# Reshaping an antibody against 5-carboxymethyl-2-hydroxymuconate isomerase

We begin with a glutamate. It sat in a helical stretch of our target, 5-carboxymethyl-2-hydroxymuconate isomerase from Gammaproteobacteria, and both chains of the starting antibody Fv reached it. Every structure and every effect on binding described here was computed, not measured.

The target: MPHFIIEYSEMIATEVQIPALLDAVHAAALSSELFPESHIKTRVIPVKFYRVGGGGHSFIHAQLRMKFGRSDAQKRALSHSVLAAIKNQRWPADVVTVEVVDMDVASYAKYIL

The starting antibody: VH: QVQLVQSGAEVKKPGSSVKVSCKASGGSISKFYLSWVRQAPGQGLEWMGWINSFAGRTNYAQKFQGRVIITADESSNTAYMELNSLKSEDTAVYYCAKGANFKGPSGSTRYTLALDIWGQGTMVTVSS VL: DIVLTQTPLSLPVSLGDQASISCRSSQSVVEYGGKAYLHWYLQKPGQSPKLLIYKASNRFSGVPDRFSGSGSGTDFTLKISRVEAEDLGVYFCSQESYNGLITFGAGTKLELK

A model of the two together, with the target as the first chain:
Amino acid sequence: MPHFIIEYSEMIATEVQIPALLDAVHAAALSSELFPESHIKTRVIPVKFYRVGGGGHSFIHAQLRMKFGRSDAQKRALSHSVLAAIKNQRWPADVVTVEVVDMDVASYAKYIL
Amino acid sequence: QVQLVQSGAEVKKPGSSVKVSCKASGGSISKFYLSWVRQAPGQGLEWMGWINSFAGRTNYAQKFQGRVIITADESSNTAYMELNSLKSEDTAVYYCAKGANFKGPSGSTRYTLALDIWGQGTMVTVSS
Amino acid sequence: DIVLTQTPLSLPVSLGDQASISCRSSQSVVEYGGKAYLHWYLQKPGQSPKLLIYKASNRFSGVPDRFSGSGSGTDFTLKISRVEAEDLGVYFCSQESYNGLITFGAGTKLELK
């Protein structure tokens, strides 16, 4: 159910460093106690073509997608926790952002083998 | 095809500094990690640090932290390594070397620190 | 820092022999996509090092198929099935870490008996 999608400027990390970014976000989500670990789906996406502001800036952006129904306080605590987890790794990104996105529960479909 | 050509041999006195250049051709130094690696006579390879000029970042081996400065000039496509407070044990051949890039899914670039292209080396001799 | 221990330090051979060089790491070498980020170089006398094997087992472009690499975790091996004169020199293993550090083994000199 929760989908954590992290986009980053591809040049800021070697490929061997990427699991640390993924693991930091996943661990922050787990520590929130908002989700069973088996439900958390975390992934990272390198971005080759982008512009931040007028250009020449790099970024990390985390989109924390979850079922509707958490409080504003829970969402705020999660987004700040994830932001802190990314910042503590000291990535060479000029801007780091985190957002929480409520998904439509009624239209969400899932199949597990 | 990227090629790396380094500046010529240098003889330096103890306590001085050296600045070795590494000019890239066939590709921009802003598109790969560039490392400096040294080798004292008869010894093994010792990594000193790298620069990622696109992100404006350097990373140094702890042994050289505070003594080494790695820079890049994109207009001349040239990287530099400056080593300060030279001692006789700094006598070595200094190499620049490119990190290998691989093609990932959807045209993404995968950056590594596997050193696929090396400069010819620059001998730096520190003696009185 | 991760320490790489190569054995043997000197490996005398005859042309046509099989050769085997070991690299042992003080800690598990970082993995991504099921491949350890352990690399092998050859330095011929008077020359710059050249990449032979990357990510434990992948031959770099232009490297003959008599070279093979294997291993995972802490134990890695480079094999040469039939030593040729152009294979003589010093072999180094290296690793790259999550925090972007490179370390080298001390080298193994492949030389004629």

That glutamate was Glu15, in a patch running from Glu10 through Met11 and Thr14 to Val16. Antibody residues carry HC or LC for heavy or light chain, numbered sequentially along each; unlabelled residues are the target's. Each variant was built on the best design so far, the parent.

## LC Glu31Tyr

Our first change, LC Glu31Tyr in CDR-L1, increased predicted affinity. The glutamate had made no steady contact, whereas the tyrosine lay against Val16, a contact that neighboring LC Val30 gave up. An aromatic ring probably suited this hydrophobic spot better than a carboxylate. This variant became the parent.

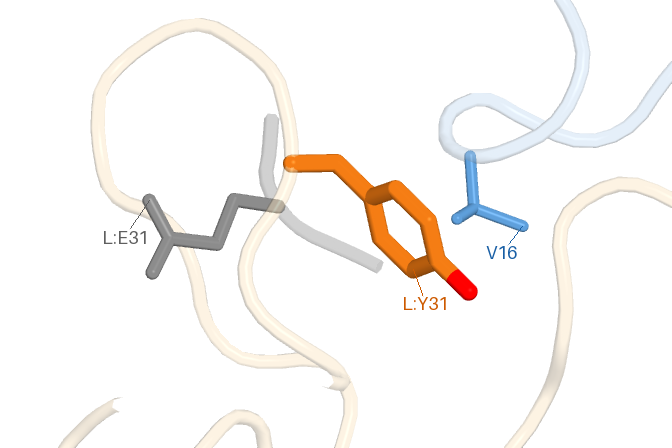
LC Glu31Tyr beside Val16, with the old side chain gray, the new one orange and target residues blue. Only one of the repeated predictions is pictured each time, with dashes for its possible hydrogen bonds; the discussion ignores those that don't recur across predictions.

## HC Tyr33Phe and Asn52Arg

Together, HC Tyr33Phe and Asn52Arg were predicted to weaken binding. In CDR-H1, HC Tyr33 had hydrogen-bonded to the backbone of Met11 and Ala13; phenylalanine, lacking the hydroxyl, could only pack. In CDR-H2, the arginine kept the asparagine's bond to the Met11 backbone but lost its packing there. Either loss might have mattered, and we kept the parent.

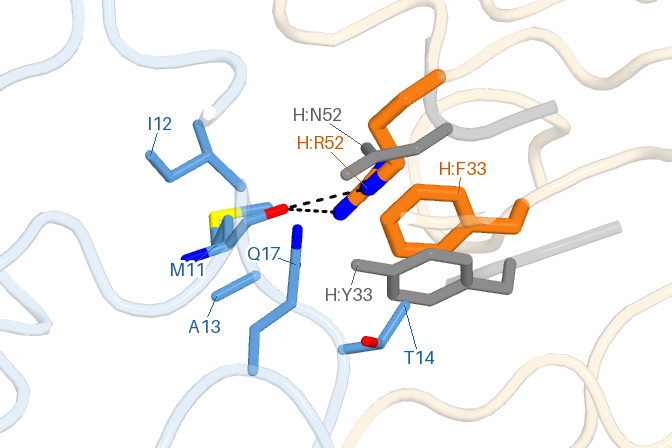
HC Tyr33Phe and Asn52Arg near Met11, Ala13 and Thr14.

## HC Lys31Arg and Asn52Thr, LC Tyr32Phe and Tyr37Arg

Combining HC Lys31Arg and Asn52Thr with LC Tyr32Phe and Tyr37Arg gave a far poorer predicted binder. The changes put at risk hydrogen bonds from HC Asn52 to Met11, LC Tyr32 to Asp23 and LC Tyr37 to Glu15. The variant could not be placed reliably on the target, so we could not single out a cause. The parent stayed.

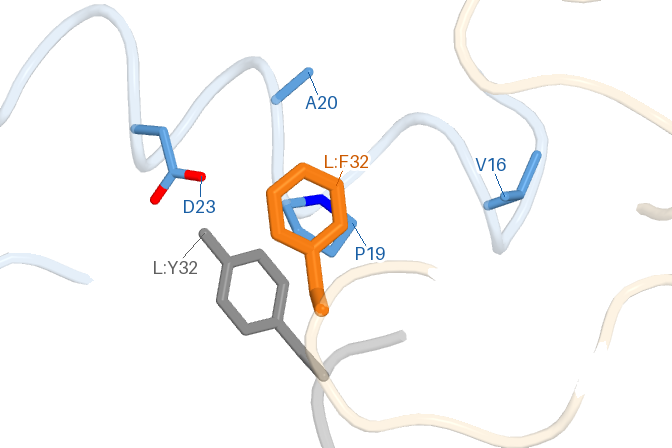
LC Tyr32Phe near Pro19 and Asp23.

## HC Tyr33Val, Gly107Pro and Ser108Thr, LC Tyr98Ile

With HC Tyr33Val, Gly107Pro and Ser108Thr plus LC Tyr98Ile, predicted affinity was much lower. No trustworthy complex emerged. Valine could not supply the hydrogen bonds of HC Tyr33, and proline may have constrained CDR-H3 near Pro46 and Lys48, but these remained guesses. We set the variant aside.

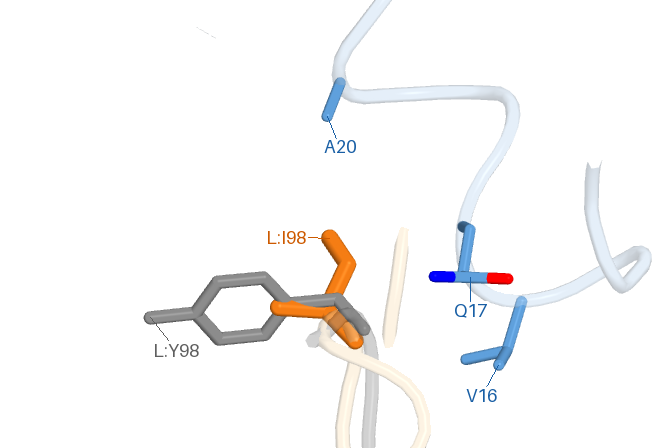
LC Tyr98Ile near Val16, Gln17 and Ala20, with the variant overlaid on the parent's pose.

## LC Tyr37Phe and Tyr98Arg

The pair LC Tyr37Phe and Tyr98Arg was predicted to improve binding. The phenylalanine still rested on Glu15 and Val16, so the tyrosine's hydrogen bond to Glu15 appeared dispensable. In CDR-L3, the arginine preserved a backbone hydrogen bond to Gln17 and added packing on Val16. Its charge may also have suited this acidic patch. Both changes went forward.

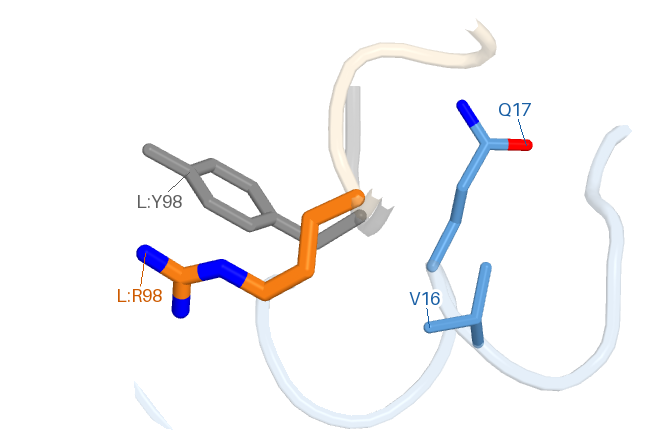
LC Tyr98Arg beside Val16 and Gln17.

## HC Arg57His and LC Gly100Ala

HC Arg57His with LC Gly100Ala left predicted affinity about the same. Histidine leaned on Pro92 as arginine had, and alanine turned a glancing contact with Gln17 into packing. These modest differences seemed to add up to little, so the parent remained.

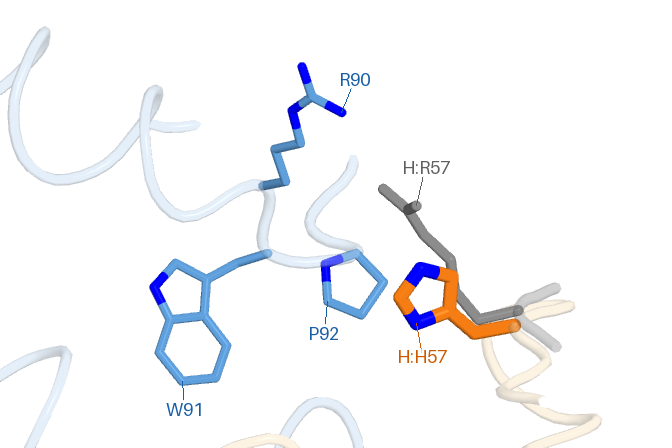
HC Arg57His near Arg90, Trp91 and Pro92.

## HC Tyr33His and Tyr111Glu

Predicted affinity decreased sharply with HC Tyr33His and Tyr111Glu. The modelled complex was too uncertain to read. In the parent, HC Tyr111 of CDR-H3 had covered Glu10 and Met11 and bonded backbone to backbone with Glu15. A carboxylate between those glutamates would probably be repelled, though shortening HC Tyr33 could also have contributed. Neither change was retained.

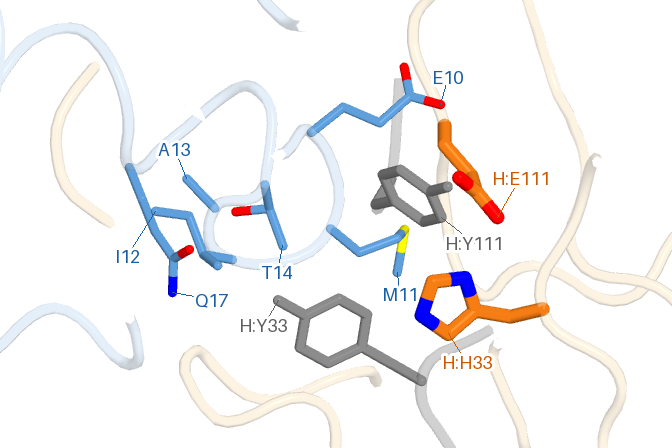
HC Tyr111Glu and Tyr33His along the stretch from Glu10 to Thr14.

## HC Arg110Leu and Tyr111His

HC Arg110Leu with Tyr111His made a better predicted binder. Leucine packed against Glu15, as arginine had. Histidine lost the hydrogen bond to Glu10 but kept the packing on Glu10 and Met11 and the backbone bond to Glu15. Elsewhere, HC Phe54 reached Ser58 and HC Pro105 met Pro46, so the smaller side chains may have let the loops settle closer. We adopted both.

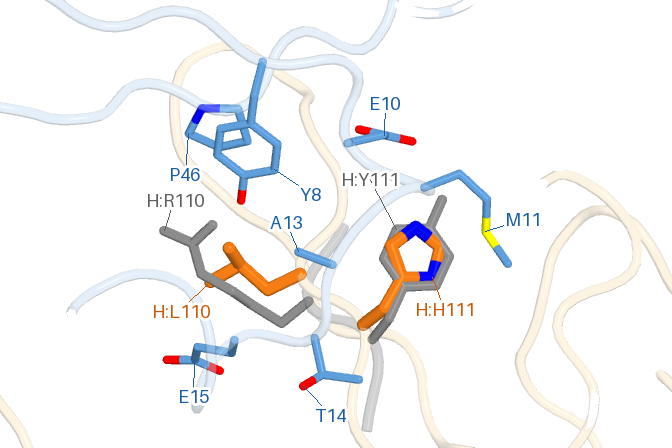
HC Tyr111His and Arg110Leu near Glu10, Met11 and Glu15.

## HC Gly104Thr, LC Gly33Arg, Ser97Asn and Gly100Ala

Predicted affinity was higher with HC Gly104Thr plus LC Gly33Arg, Ser97Asn and Gly100Ala. The new side chains at most grazed the target, so their own contacts explained little. Elsewhere, HC Tyr33 gained a hydrogen bond to the Ala13 backbone and HC Ser108 one to the Pro46 backbone, while HC Thr109 lost its bond to Lys48. Replacing glycines may have steadied the loops. The whole set entered the parent.

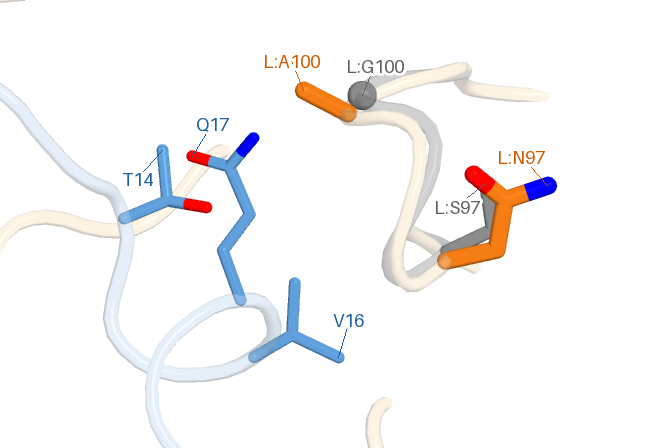
LC Gly100Ala and Ser97Asn near Thr14, Val16 and Gln17.

## HC Arg57Ile and LC Phe37His

HC Arg57Ile and LC Phe37His were together predicted to impair binding. HC Arg57 had by now formed a hydrogen bond to the Arg90 backbone; isoleucine retained only the packing on Pro92. Histidine still touched Glu15 and Val16, but its more polar ring may have suited the valine less. The parent stood.

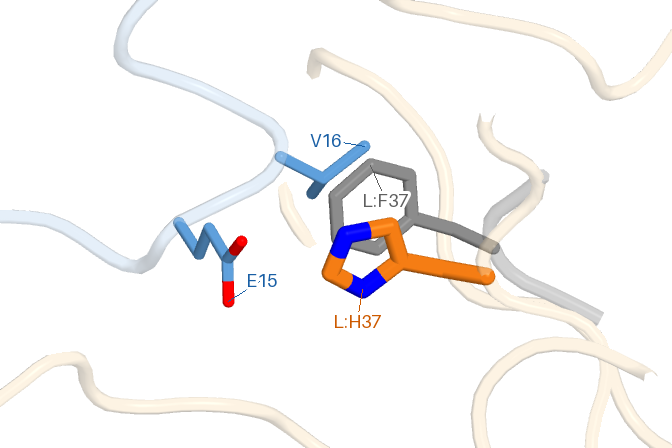
LC Phe37His against Glu15 and Val16.

## HC Phe32Trp and LC Asn97Ile

Introducing HC Phe32Trp and LC Asn97Ile greatly decreased predicted affinity. The original residues had only brushed Met11 and Val16, respectively, and the variant had no dependable placement. Direct contacts did not explain this; perhaps the changes disturbed loop shape. We dropped both.

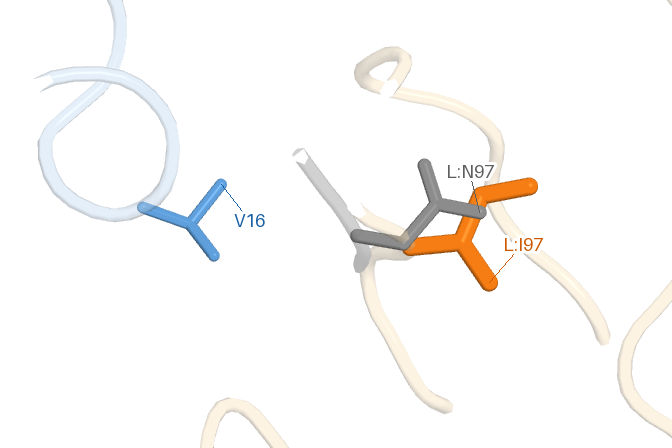
LC Asn97Ile near Val16, with the variant superimposed on the parent's pose.

## LC Phe37Trp

On its own, LC Phe37Trp made little difference to predicted affinity. The larger ring covered the same Glu15 and Val16, while LC Lys55 stopped packing on Glu15. There was apparently room for tryptophan but no net benefit, so phenylalanine stayed.

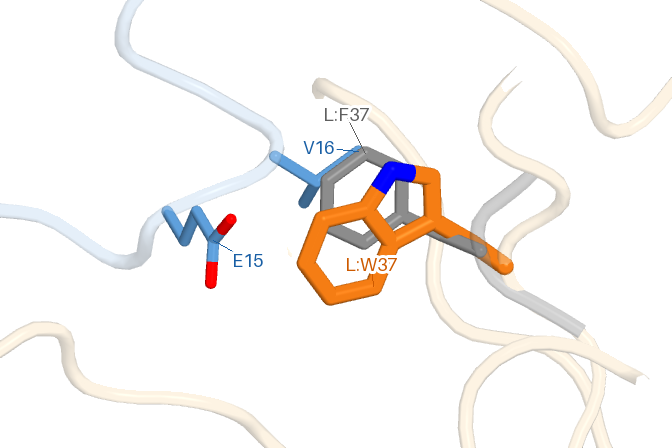
LC Phe37Trp against Glu15 and Val16.

## HC Leu113Arg, LC Tyr31Phe, Glu96Met and Asn99Ser

HC Leu113Arg with LC Tyr31Phe, Glu96Met and Asn99Ser was predicted to weaken binding severely. HC Leu113 had rested on Thr14, and LC Tyr31 and Glu96 on Val16. A long, charged arginine may have fitted poorly there, but without a credible complex we could not separate the changes. We returned to the parent.

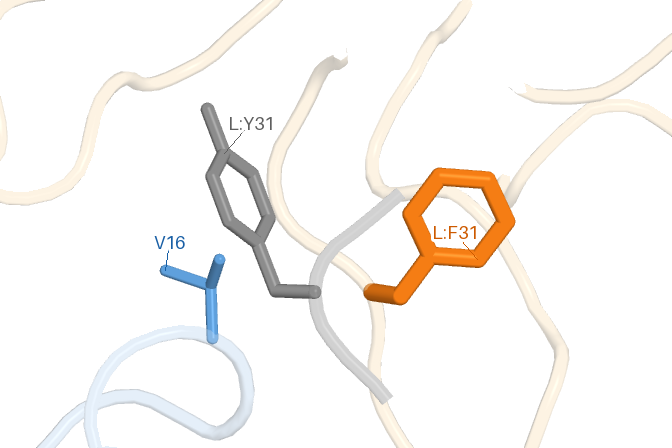
LC Tyr31Phe near Val16, with the variant laid over the parent's pose.

## HC Leu110Tyr and LC Asn97Ser

After HC Leu110Tyr and LC Asn97Ser, predicted affinity was essentially unchanged. Tyrosine kept the Glu15 contact and extended to Pro46, while serine, like asparagine, only skimmed Val16. Both positions seemed to tolerate these alternatives, and the parent was retained.

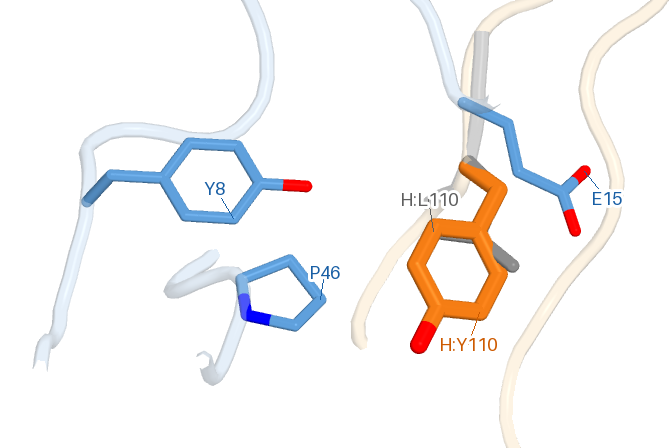
HC Leu110Tyr near Tyr8, Glu15 and Pro46.

## What the target wanted

The best design carried HC Gly104Thr, Arg110Leu and Tyr111His, with LC Glu31Tyr, Gly33Arg, Tyr37Phe, Ser97Asn, Tyr98Arg and Gly100Ala. Its predicted affinity was far higher than at the start, and its interface was modelled with confidence.

Its sequence: VH: QVQLVQSGAEVKKPGSSVKVSCKASGGSISKFYLSWVRQAPGQGLEWMGWINSFAGRTNYAQKFQGRVIITADESSNTAYMELNSLKSEDTAVYYCAKGANFKTPSGSTLHTLALDIWGQGTMVTVSS VL: DIVLTQTPLSLPVSLGDQASISCRSSQSVVYYRGKAFLHWYLQKPGQSPKLLIYKASNRFSGVPDRFSGSGSGTDFTLKISRVEAEDLGVYFCSQENRNALITFGAGTKLELK

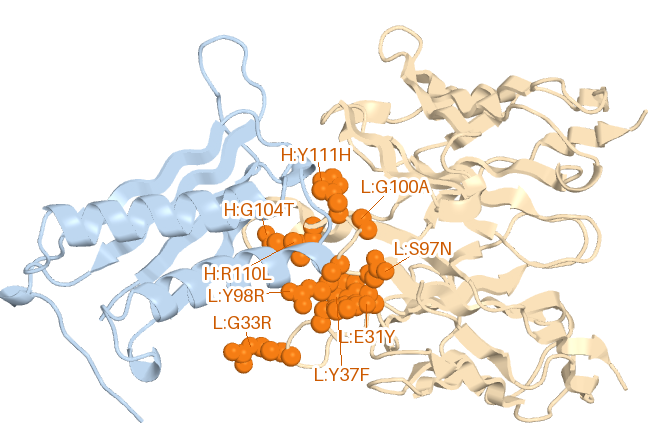
The final complex, with the target pale blue, the antibody pale orange and side chains that differ from the start as orange spheres.

Around Glu15 and Val16, the predictions favored aromatic cover: tyrosine at LC 31 and phenylalanine or tryptophan at LC 37. Glu15 also formed salt bridges with LC Lys35 and Lys55, and accepted leucine or tyrosine at HC 110.

Along Glu10 to Thr14, they favored packing combined with hydrogen bonds, largely to the target's backbone. HC Tyr33, Asn52 and Thr109 supplied the bonds, a ring at HC 111 covered Met11, and HC Leu113 covered Thr14. At the edges, HC Arg57 and Ser108 held the backbones of Arg90 and Pro46.

The predictions argued against replacing HC Tyr33 or Asn52, putting an acid at HC 111 or a charge at HC 113, and making bulky hydrophobic changes at HC 32 and LC 97. Each warning came from combined changes, so none was established for a single residue.